# Reading an antibody interface on ribosomal protein uS17

A phenylalanine on a strand of the target offered a flat, nonpolar face, and the antibody's CDR-H3 loop gathered around it. The target was small ribosomal subunit protein uS17 from Helicobacter acinonychis, and the binder was an antibody Fv. Every structure and outcome described here reflects how a computational model saw the interface, and none was measured in a laboratory.

Target sequence: MNTKEPHKRVVQGKVISKFAEKSAVILVERKVVHKKYRKIVKKFKKYTIHDQDNQVKVGDFVSAIECKPLSKTKSFTLKEILVVGV

Starting design: VH: QVQLQQSGPRLVRPSQTLSLTCAISGDSIDGDFNTWSWIRQSPSRGLEWLGRTDYDGRWYDDYAVSVKSRITVNPDTSRNQFTLQLNSVTPEDTALYYCARELNMFFDFGLMAFYWGQGTLVTVSS VL: QSALTQPASVSGSPGQSITISCTGTSSDVGKLKHLSWYQQHPDKAPKVLLYEPGYRISGVSSRFSGSKSGNTASLTISGLQAEDQADYHCSSSDSDDRVVFGGGTKLTVL

In silico complex, binder last:
Amino acid sequence: MNTKEPHKRVVQGKVISKFAEKSAVILVERKVVHKKYRKIVKKFKKYTIHDQDNQVKVGDFVSAIECKPLSKTKSFTLKEILVVGV
Amino acid sequence: QVQLQQSGPRLVRPSQTLSLTCAISGDSIDGDFNTWSWIRQSPSRGLEWLGRTDYDGRWYDDYAVSVKSRITVNPDTSRNQFTLQLNSVTPEDTALYYCARELNMFFDFGLMAFYWGQGTLVTVSS
Amino acid sequence: QSALTQPASVSGSPGQSITISCTGTSSDVGKLKHLSWYQQHPDKAPKVLLYEPGYRISGVSSRFSGSKSGNTASLTISGLQAEDQADYHCSSSDSDDRVVFGGGTKLTVL
Repeated sequence: MNTKEPHKRVVQGKVISKFAEKSAVILVERKVVHKKYRKIVKKFKKYTIHDQDNQVKVGDFVSAIECKPLSKTKSFTLKEILVVGV
Repeated sequence: QVQLQQSGPRLVRPSQTLSLTCAISGDSIDGDFNTWSWIRQSPSRGLEWLGRTDYDGRWYDDYAVSVKSRITVNPDTSRNQFTLQLNSVTPEDTALYYCARELNMFFDFGLMAFYWGQGTLVTVSS
Repeated sequence: QSALTQPASVSGSPGQSITISCTGTSSDVGKLKHLSWYQQHPDKAPKVLLYEPGYRISGVSSRFSGSKSGNTASLTISGLQAEDQADYHCSSSDSDDRVVFGGGTKLTVL
């Protein structure tokens, strides 16, 4: 029995750009444990996320959750700032 | 918000199997970036990481050398939970057990326990 | 016996700065890979404060800072407050990415 309700994806990554108001680009990295050899393989993808209150800074590590598209490139919104650079 | 809720028995007899469950809300157990672990704490040994499970097309496990012959960490995607099984327990396995989600950060791997369950005190005695 | 050595206890007075050390004692763990610091109040789960020098968990006071040099790391708490009284644990990863915790340090605020 599957009790998961949301179909919304959550992604996490490092903020690499704040090119516009209420927008940020995060670089999402997955640590993928290679099957047979248990080697770590990295995969990367960029996501543009909505940051309603302009909270994030370049260098922060954040989570974002899927939402209704706000633009052609923005279908994720900031969920939580997890770690800040110092 | 990711939350981890533990359940399981608080008393286990020596030589039996200790079995604990950690139920996840606010994320999927088999989602991208999800590493799930068990950590225990006792007065004599402090915090002790026991093992983890990672998803990459299948589940991969890694266990502390001290317990690797007795431990299994089992994901259950249908119930969005994972379990600890520790076989052949002795009184030295008496501890406060925590489940956790490890956070992998940046391009280097950050293997820190970021989200923690509430803890379950398990006593192993006759 | 942990491969990460911490002092058993440290004390300080409100407003002071204190430092807690964490030293890797093996060639593997002595690299202090994925160095992290946790705070634990009585009857609570540990809470991660810092990851490597240069990163602080969101919501953690800037009074907490870390450094790492050679096989030794330091957690510094400035402007010590009564609520900082807790146990503090360091952790790192070995070469196989298994997690190792230090023995813990009890901080008393006098």

Numbering is sequential along each chain, and binder residues are marked VH or VL. At the start, VH Leu103, Met105 and Phe106 surrounded that phenylalanine, target Phe61. VH Phe33 lay across neighboring target strands, while CDR-L2 ran beside the target's C-terminal stretch, from Ile81 to Val86. Each trial was built on and compared with the parent sequence, meaning the best design up to that point.

## CDR-H3 and the edge of CDR-H1

Trial 1 combined VH Phe107Met, Phe109Gln and Met112Gln, and predicted binding was reduced. VH Phe107 had rested against target Leu27, Glu29 and Phe44, and VH Phe109 against target Lys31 and Ile40, while VH Met112 only grazed target Val83. The variant could not be placed with confidence. Losing aromatic surface was a plausible cause, but no single replacement could be blamed.

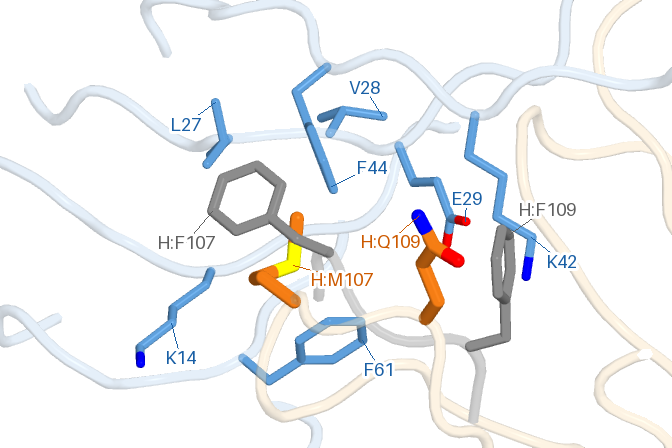
VH Phe107Met and Phe109Gln, with old side chains in gray, new ones in orange, and target residues including Leu27, Glu29 and Phe44 in blue. Here and below, any dashes link polar atoms that lie close in one sampled model; the text goes by what most predictions agree on, which may be fewer bonds.

Trial 2, VH Asn104Ser, left predicted binding essentially unchanged. The asparagine had only brushed target Gln12 and Phe61, so the shorter serine, which made no lasting contact, probably had little to lose. VH Phe106 picked up contacts with target Leu27 and Phe44, to no evident benefit.

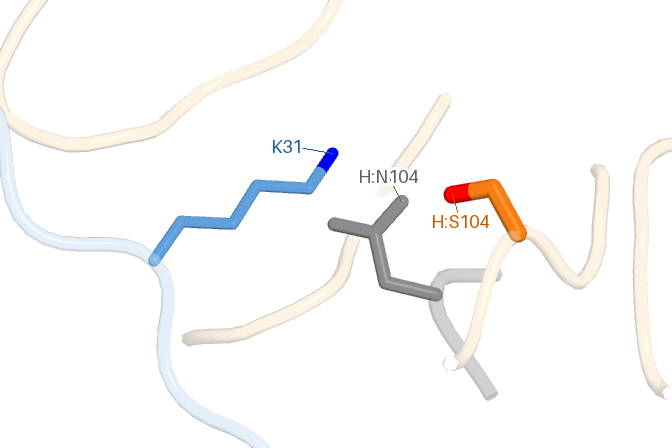
VH Asn104Ser, shown with target Lys31.

In trial 3, VH Phe107Leu came out about level in the prediction. Leucine kept the backbone hydrogen bond to target Glu29 and the contact with Phe44, but gave up packing against Leu27 and Glu29. A sizable aliphatic side chain apparently could stand in for the ring.

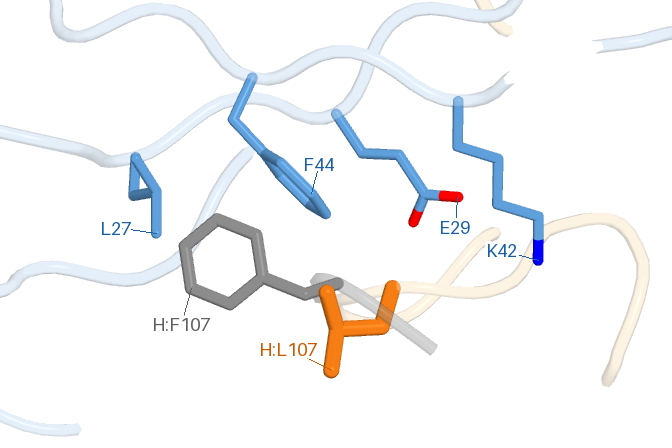
VH Phe107Leu among target Leu27, Glu29, Lys42 and Phe44.

Trial 4 made the replacement VH Asp30Trp in CDR-H1, with a neutral predicted effect. A salt bridge to target Lys4 disappeared, and the tryptophan found no stable partner. Elsewhere, VH Phe33 lost target Arg30, while VH Phe106 gained target Glu29 and Phe44. The salt bridge may have been worth little, as exposed ion pairs often are.

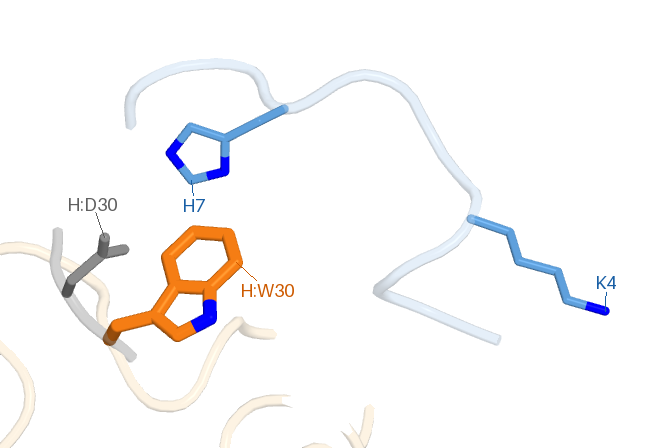
VH Asp30Trp near target Lys4 and His7.

With VH Phe106Asp in trial 5, predicted binding stayed about the same. The ring had lain against target Lys14 and Phe61, whereas the aspartate sat against target Glu29, bringing like charges together. VH Tyr60 also lost contact with target Val33. These contacts looked unfavorable and did not explain the tolerance.

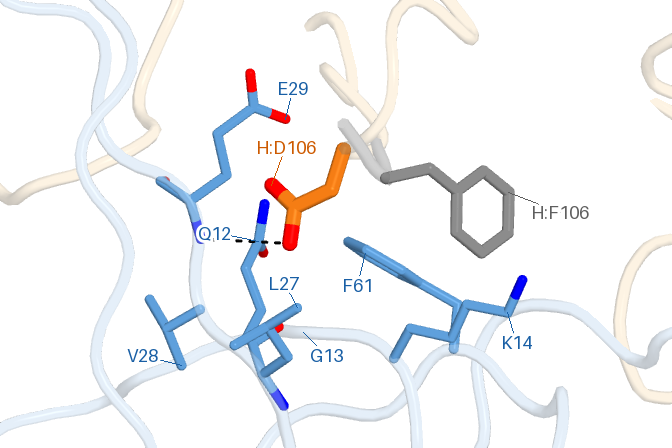
VH Phe106Asp with target residues including Lys14, Glu29 and Phe61.

## CDR-L2 and CDR-H3 along the target's strands

Trial 6 joined VH Asn104Gln and Phe114His with VL Tyr55Phe, and it came out behind in the prediction. In the parent sequence, VH Phe114 covered target Leu82, VL Tyr55 lay over target Val83 and Gly85, and VH Asn104 made only glancing contact. No reliable arrangement emerged for the variant. A more polar ring beside target Leu82 may have contributed, although the replacements were not separated.

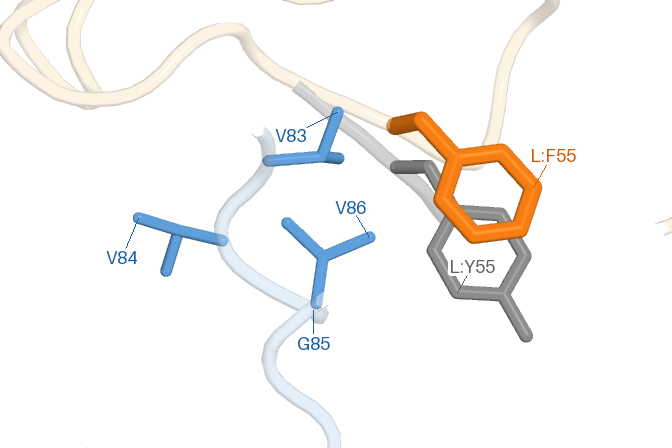
VL Tyr55Phe beside target Val83, Val84, Gly85 and Val86.

Trial 7, VL Ile57Trp, had a strongly negative predicted effect. Isoleucine had fitted against target Val83, and with tryptophan the model no longer settled on a binding geometry. The flanking VL residues had formed backbone hydrogen bonds with the target, so a bulky indole may have disturbed that close pairing.

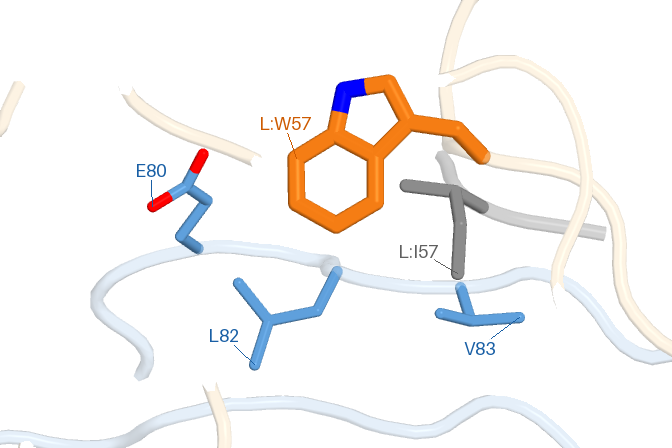
VL Ile57Trp with target Glu80, Leu82 and Val83.

In trial 8, VH Phe107Val and Met112Ile accompanied VL Tyr55Leu, and predicted binding was greatly reduced. The replacements removed the rings that had met target Leu27, Glu29 and Phe44 on one side and Val83 and Gly85 on the other, and altered a marginal contact with Val83. Smaller side chains perhaps covered these surfaces poorly, but the modelled complex was too uncertain to show this.

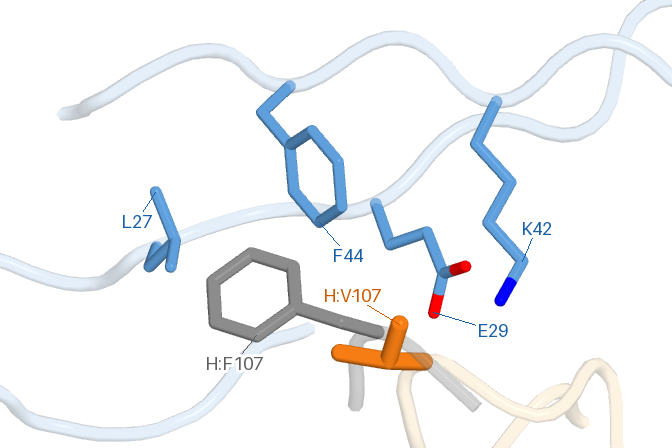
VH Phe107Val with target Leu27, Glu29, Lys42 and Phe44.

Trial 9 introduced VH Asn104His, and predicted binding was effectively unchanged. Like asparagine, histidine merely skimmed target Gln12 and Phe61, which suggested a loosely constrained position. The starting design remained the parent sequence.

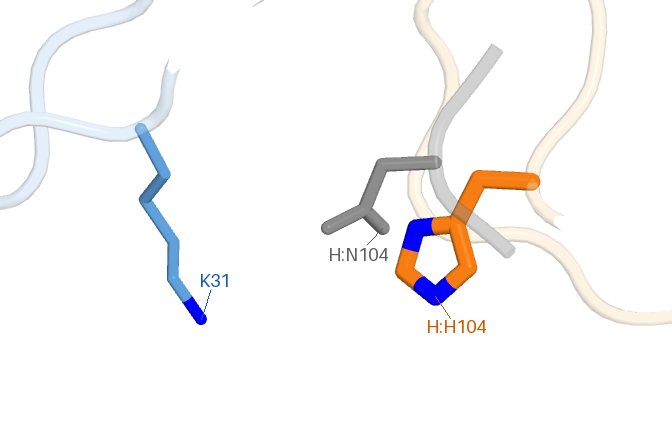
VH Asn104His, shown with target Lys31.

## Around the VH loops

Trial 10, VH Ser28Phe, improved predicted binding. Serine had made no consistent contact, whereas phenylalanine reached target His7 in a loop near the N-terminus. An aromatic ring can lie favorably against histidine, and this added surface probably helped. VH Phe107 also gained a contact with target Lys42. The variant became the parent sequence.

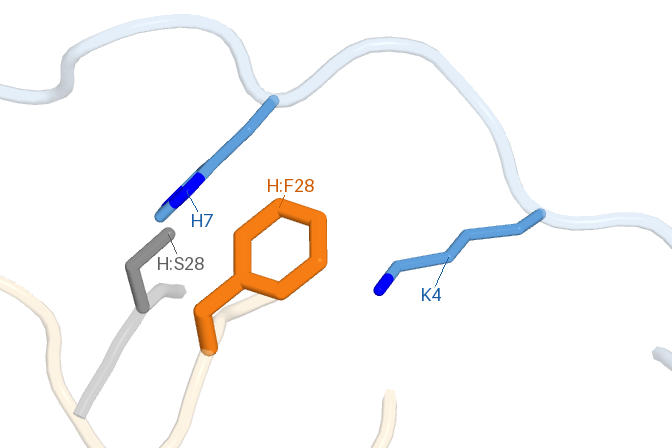
VH Ser28Phe near target Lys4 and His7.

In trial 11, the predicted effect of VH Phe114Asn was negative. The phenylalanine had pressed against target Leu82, which the small, polar asparagine scarcely reached. Contacts of VH Phe33 with target Arg30 and of VL Ile57 with target Val83 vanished too. The leucine seemed to need a large nonpolar partner, a reading consistent with the histidine in trial 6.

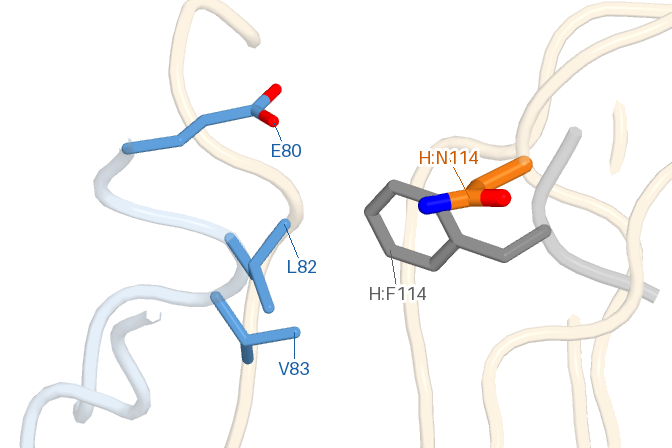
VH Phe114Asn beside target Glu80, Leu82 and Val83.

Trial 12 placed VH Asn34Tyr in CDR-H1, leaving predicted binding about where it was. Asparagine had lacked a regular partner, and tyrosine only brushed target Val10 and Gln12. VH Asp27 gained a salt bridge to target Lys79 and VH Phe106 a contact with target Phe61, but VH Phe107 lost target Lys31 and Lys42. These shifts may have cancelled, and the replacement was not kept.

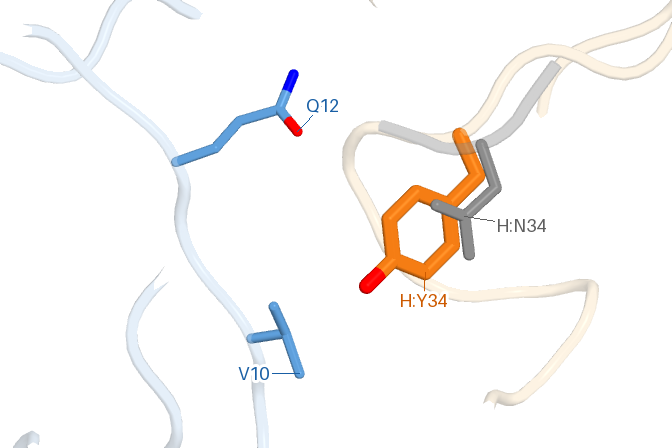
VH Asn34Tyr near target Val10 and Gln12.

Trial 13, VH Asp56Asn in CDR-H2, was neutral in the prediction. Faint contacts with target Lys31, Val32 and Val33 gave way to an equally faint one with Ile40. Removing the charge alone appeared to matter little, and the parent sequence stayed as it was.

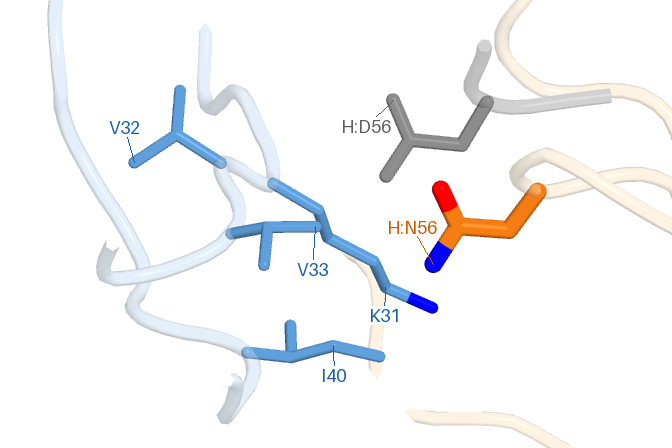
VH Asp56Asn with target Lys31, Val32, Val33 and Ile40.

Trial 14 combined VH Asp32Glu, Asp56Asn and Asn104Arg, and it came out ahead in the prediction. VH Asp32 had paired with target Arg30; the longer glutamate formed salt bridges with both Arg9 and Arg30 and lay against the latter. VH Asn56 now hydrogen-bonded to the backbone of target Lys31, and VH Arg104 kept a backbone hydrogen bond to target Gln12 seen in the parent sequence. The acid's extra reach was an appealing explanation, but only Asp56Asn had been tested alone. All three replacements were carried forward.

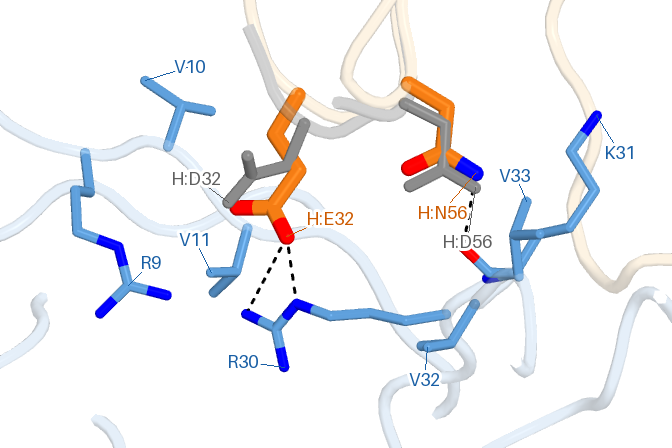
VH Asp32Glu and Asp56Asn with target residues including Arg9, Arg30 and Lys31.

## The C-terminal strand and the CDR-H3 tip

Trial 15, VL Ser58Ala, left predicted binding largely unchanged and was not retained. Alanine lacked the hydroxyl that had bonded to the backbone of target Ile81, yet it still nestled against Ile81 and Leu82 and paired with the Leu82 backbone. The hydroxyl therefore seemed dispensable.

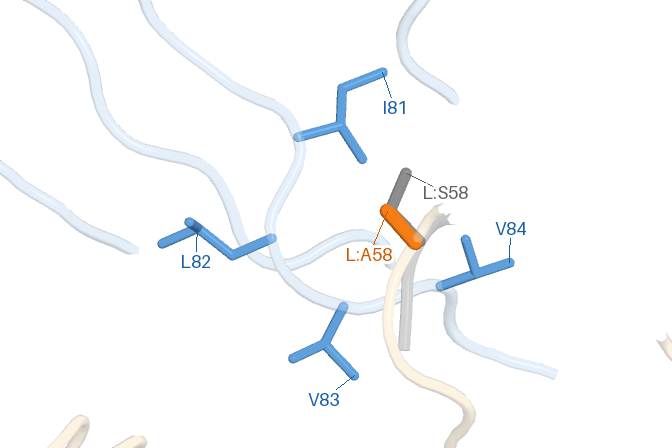
VL Ser58Ala along target Ile81, Leu82, Val83 and Val84.

In trial 16, VL Arg56Phe fell far behind in the prediction. Arginine had shared a main-chain hydrogen bond with target Val84 and leaned on Val86, while the variant had no dependable placement. Phenylalanine could in principle make the same backbone bond, so the loss of arginine's flexibility or charge may have been responsible.

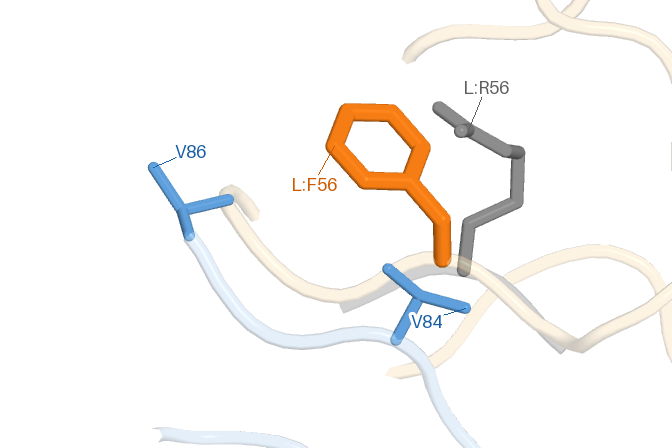
VL Arg56Phe beside target Val84 and Val86.

Trial 17 brought together VH Arg104His, VH Phe107Tyr and VL Arg56Trp, and predicted binding was reduced. VH His104 kept the backbone bond to target Gln12. VH Tyr107 touched target Ile40 as well as Lys31 and Lys42, but lost the backbone bond to Glu29. VL Trp56 stayed paired with target Val84 but let go of Val86. A salt bridge from VH Asp108 to target Lys42 also disappeared, as did the contact of VL Tyr55 with target Val83. With losses in both chains, the cause could not be assigned to one replacement.

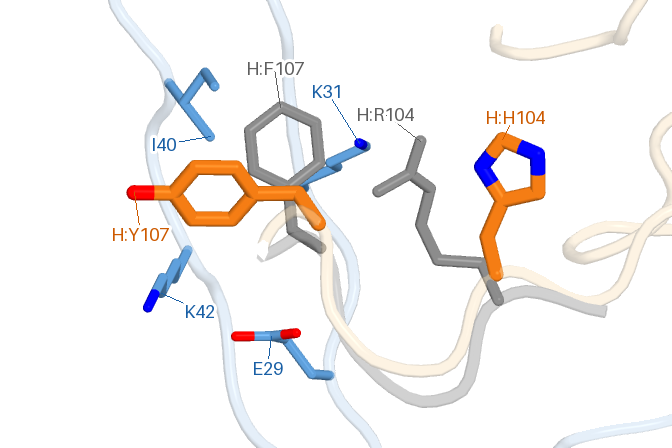
VH Phe107Tyr and Arg104His with target Glu29, Lys31, Ile40 and Lys42.

## CDR-H1 beside target Val10

Trial 18 applied VH Asn34Tyr to the parent sequence from trial 14, and predicted binding was greatly improved. Where asparagine had made no persistent contact, tyrosine lightly touched target Val10. VH Phe106 gained target Phe61 and lost Phe44, and VH Asn56 lost its bond to the target Lys31 backbone. These modest changes did not explain so large an effect. Because the same replacement had been neutral in trial 12, its value apparently depended on the replacements added since. It was kept.

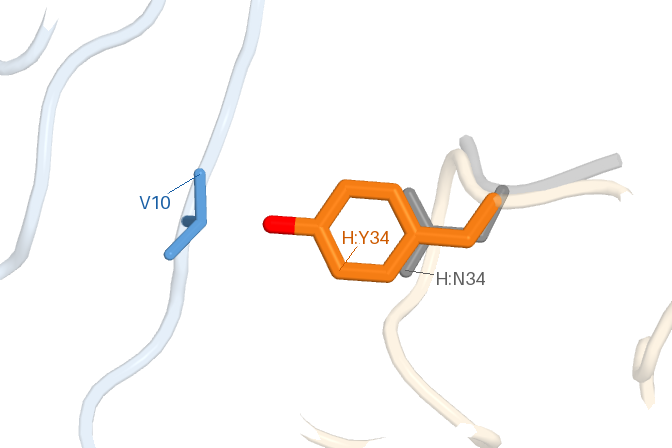
VH Asn34Tyr beside target Val10.

## The whole interface

The design from trial 18 was the best overall, far ahead of the start in the prediction. It carried VH Ser28Phe, Asp32Glu, Asn34Tyr, Asp56Asn and Asn104Arg with VL unaltered, and its interface was modelled with confidence.

Final design: VH: QVQLQQSGPRLVRPSQTLSLTCAISGDFIDGEFYTWSWIRQSPSRGLEWLGRTDYNGRWYDDYAVSVKSRITVNPDTSRNQFTLQLNSVTPEDTALYYCARELRMFFDFGLMAFYWGQGTLVTVSS VL: QSALTQPASVSGSPGQSITISCTGTSSDVGKLKHLSWYQQHPDKAPKVLLYEPGYRISGVSSRFSGSKSGNTASLTISGLQAEDQADYHCSSSDSDDRVVFGGGTKLTVL

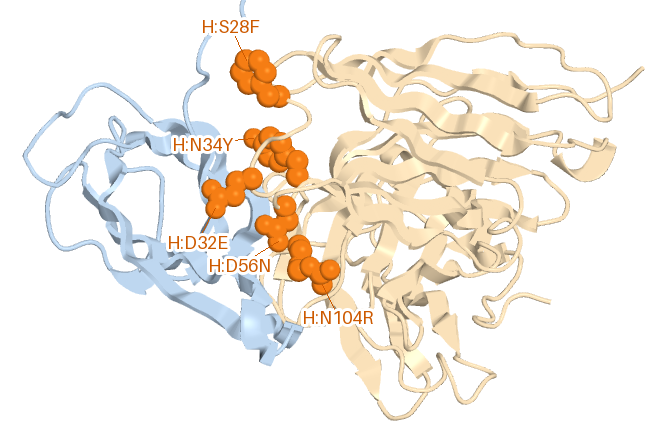
The final complex, with the target in pale blue, the binder in pale orange and side chains that differ from the start as orange spheres.

Along the target's C-terminal strand, the predictions favored backbone pairing through VL Gly54, Arg56 and Ser58, supported by nonpolar cover: VH Phe114 on target Leu82, and VL Tyr55 and Ile57 on target Val83. In CDR-H3, the favored designs kept VH Leu103 and Met105 against the target's hydrophobic patch of Phe61, Leu82 and Val83. VH position 107 accepted phenylalanine or leucine, each with a backbone bond to target Glu29.

In CDR-H1, the predictions favored a ring at VH position 28 facing target His7, with VH Phe33 retained across the strands. Glutamate at VH position 32, reaching target Arg9 and Arg30, was favored together with VH Asn56 and Arg104, and VH Tyr34 helped only in that company. VH positions 30, 104 and 106 tolerated the single replacements tried, as did VL position 58. The predictions argued against bulky aromatics at VL positions 56 and 57, a small polar residue at VH position 114, and replacing several interface rings at once.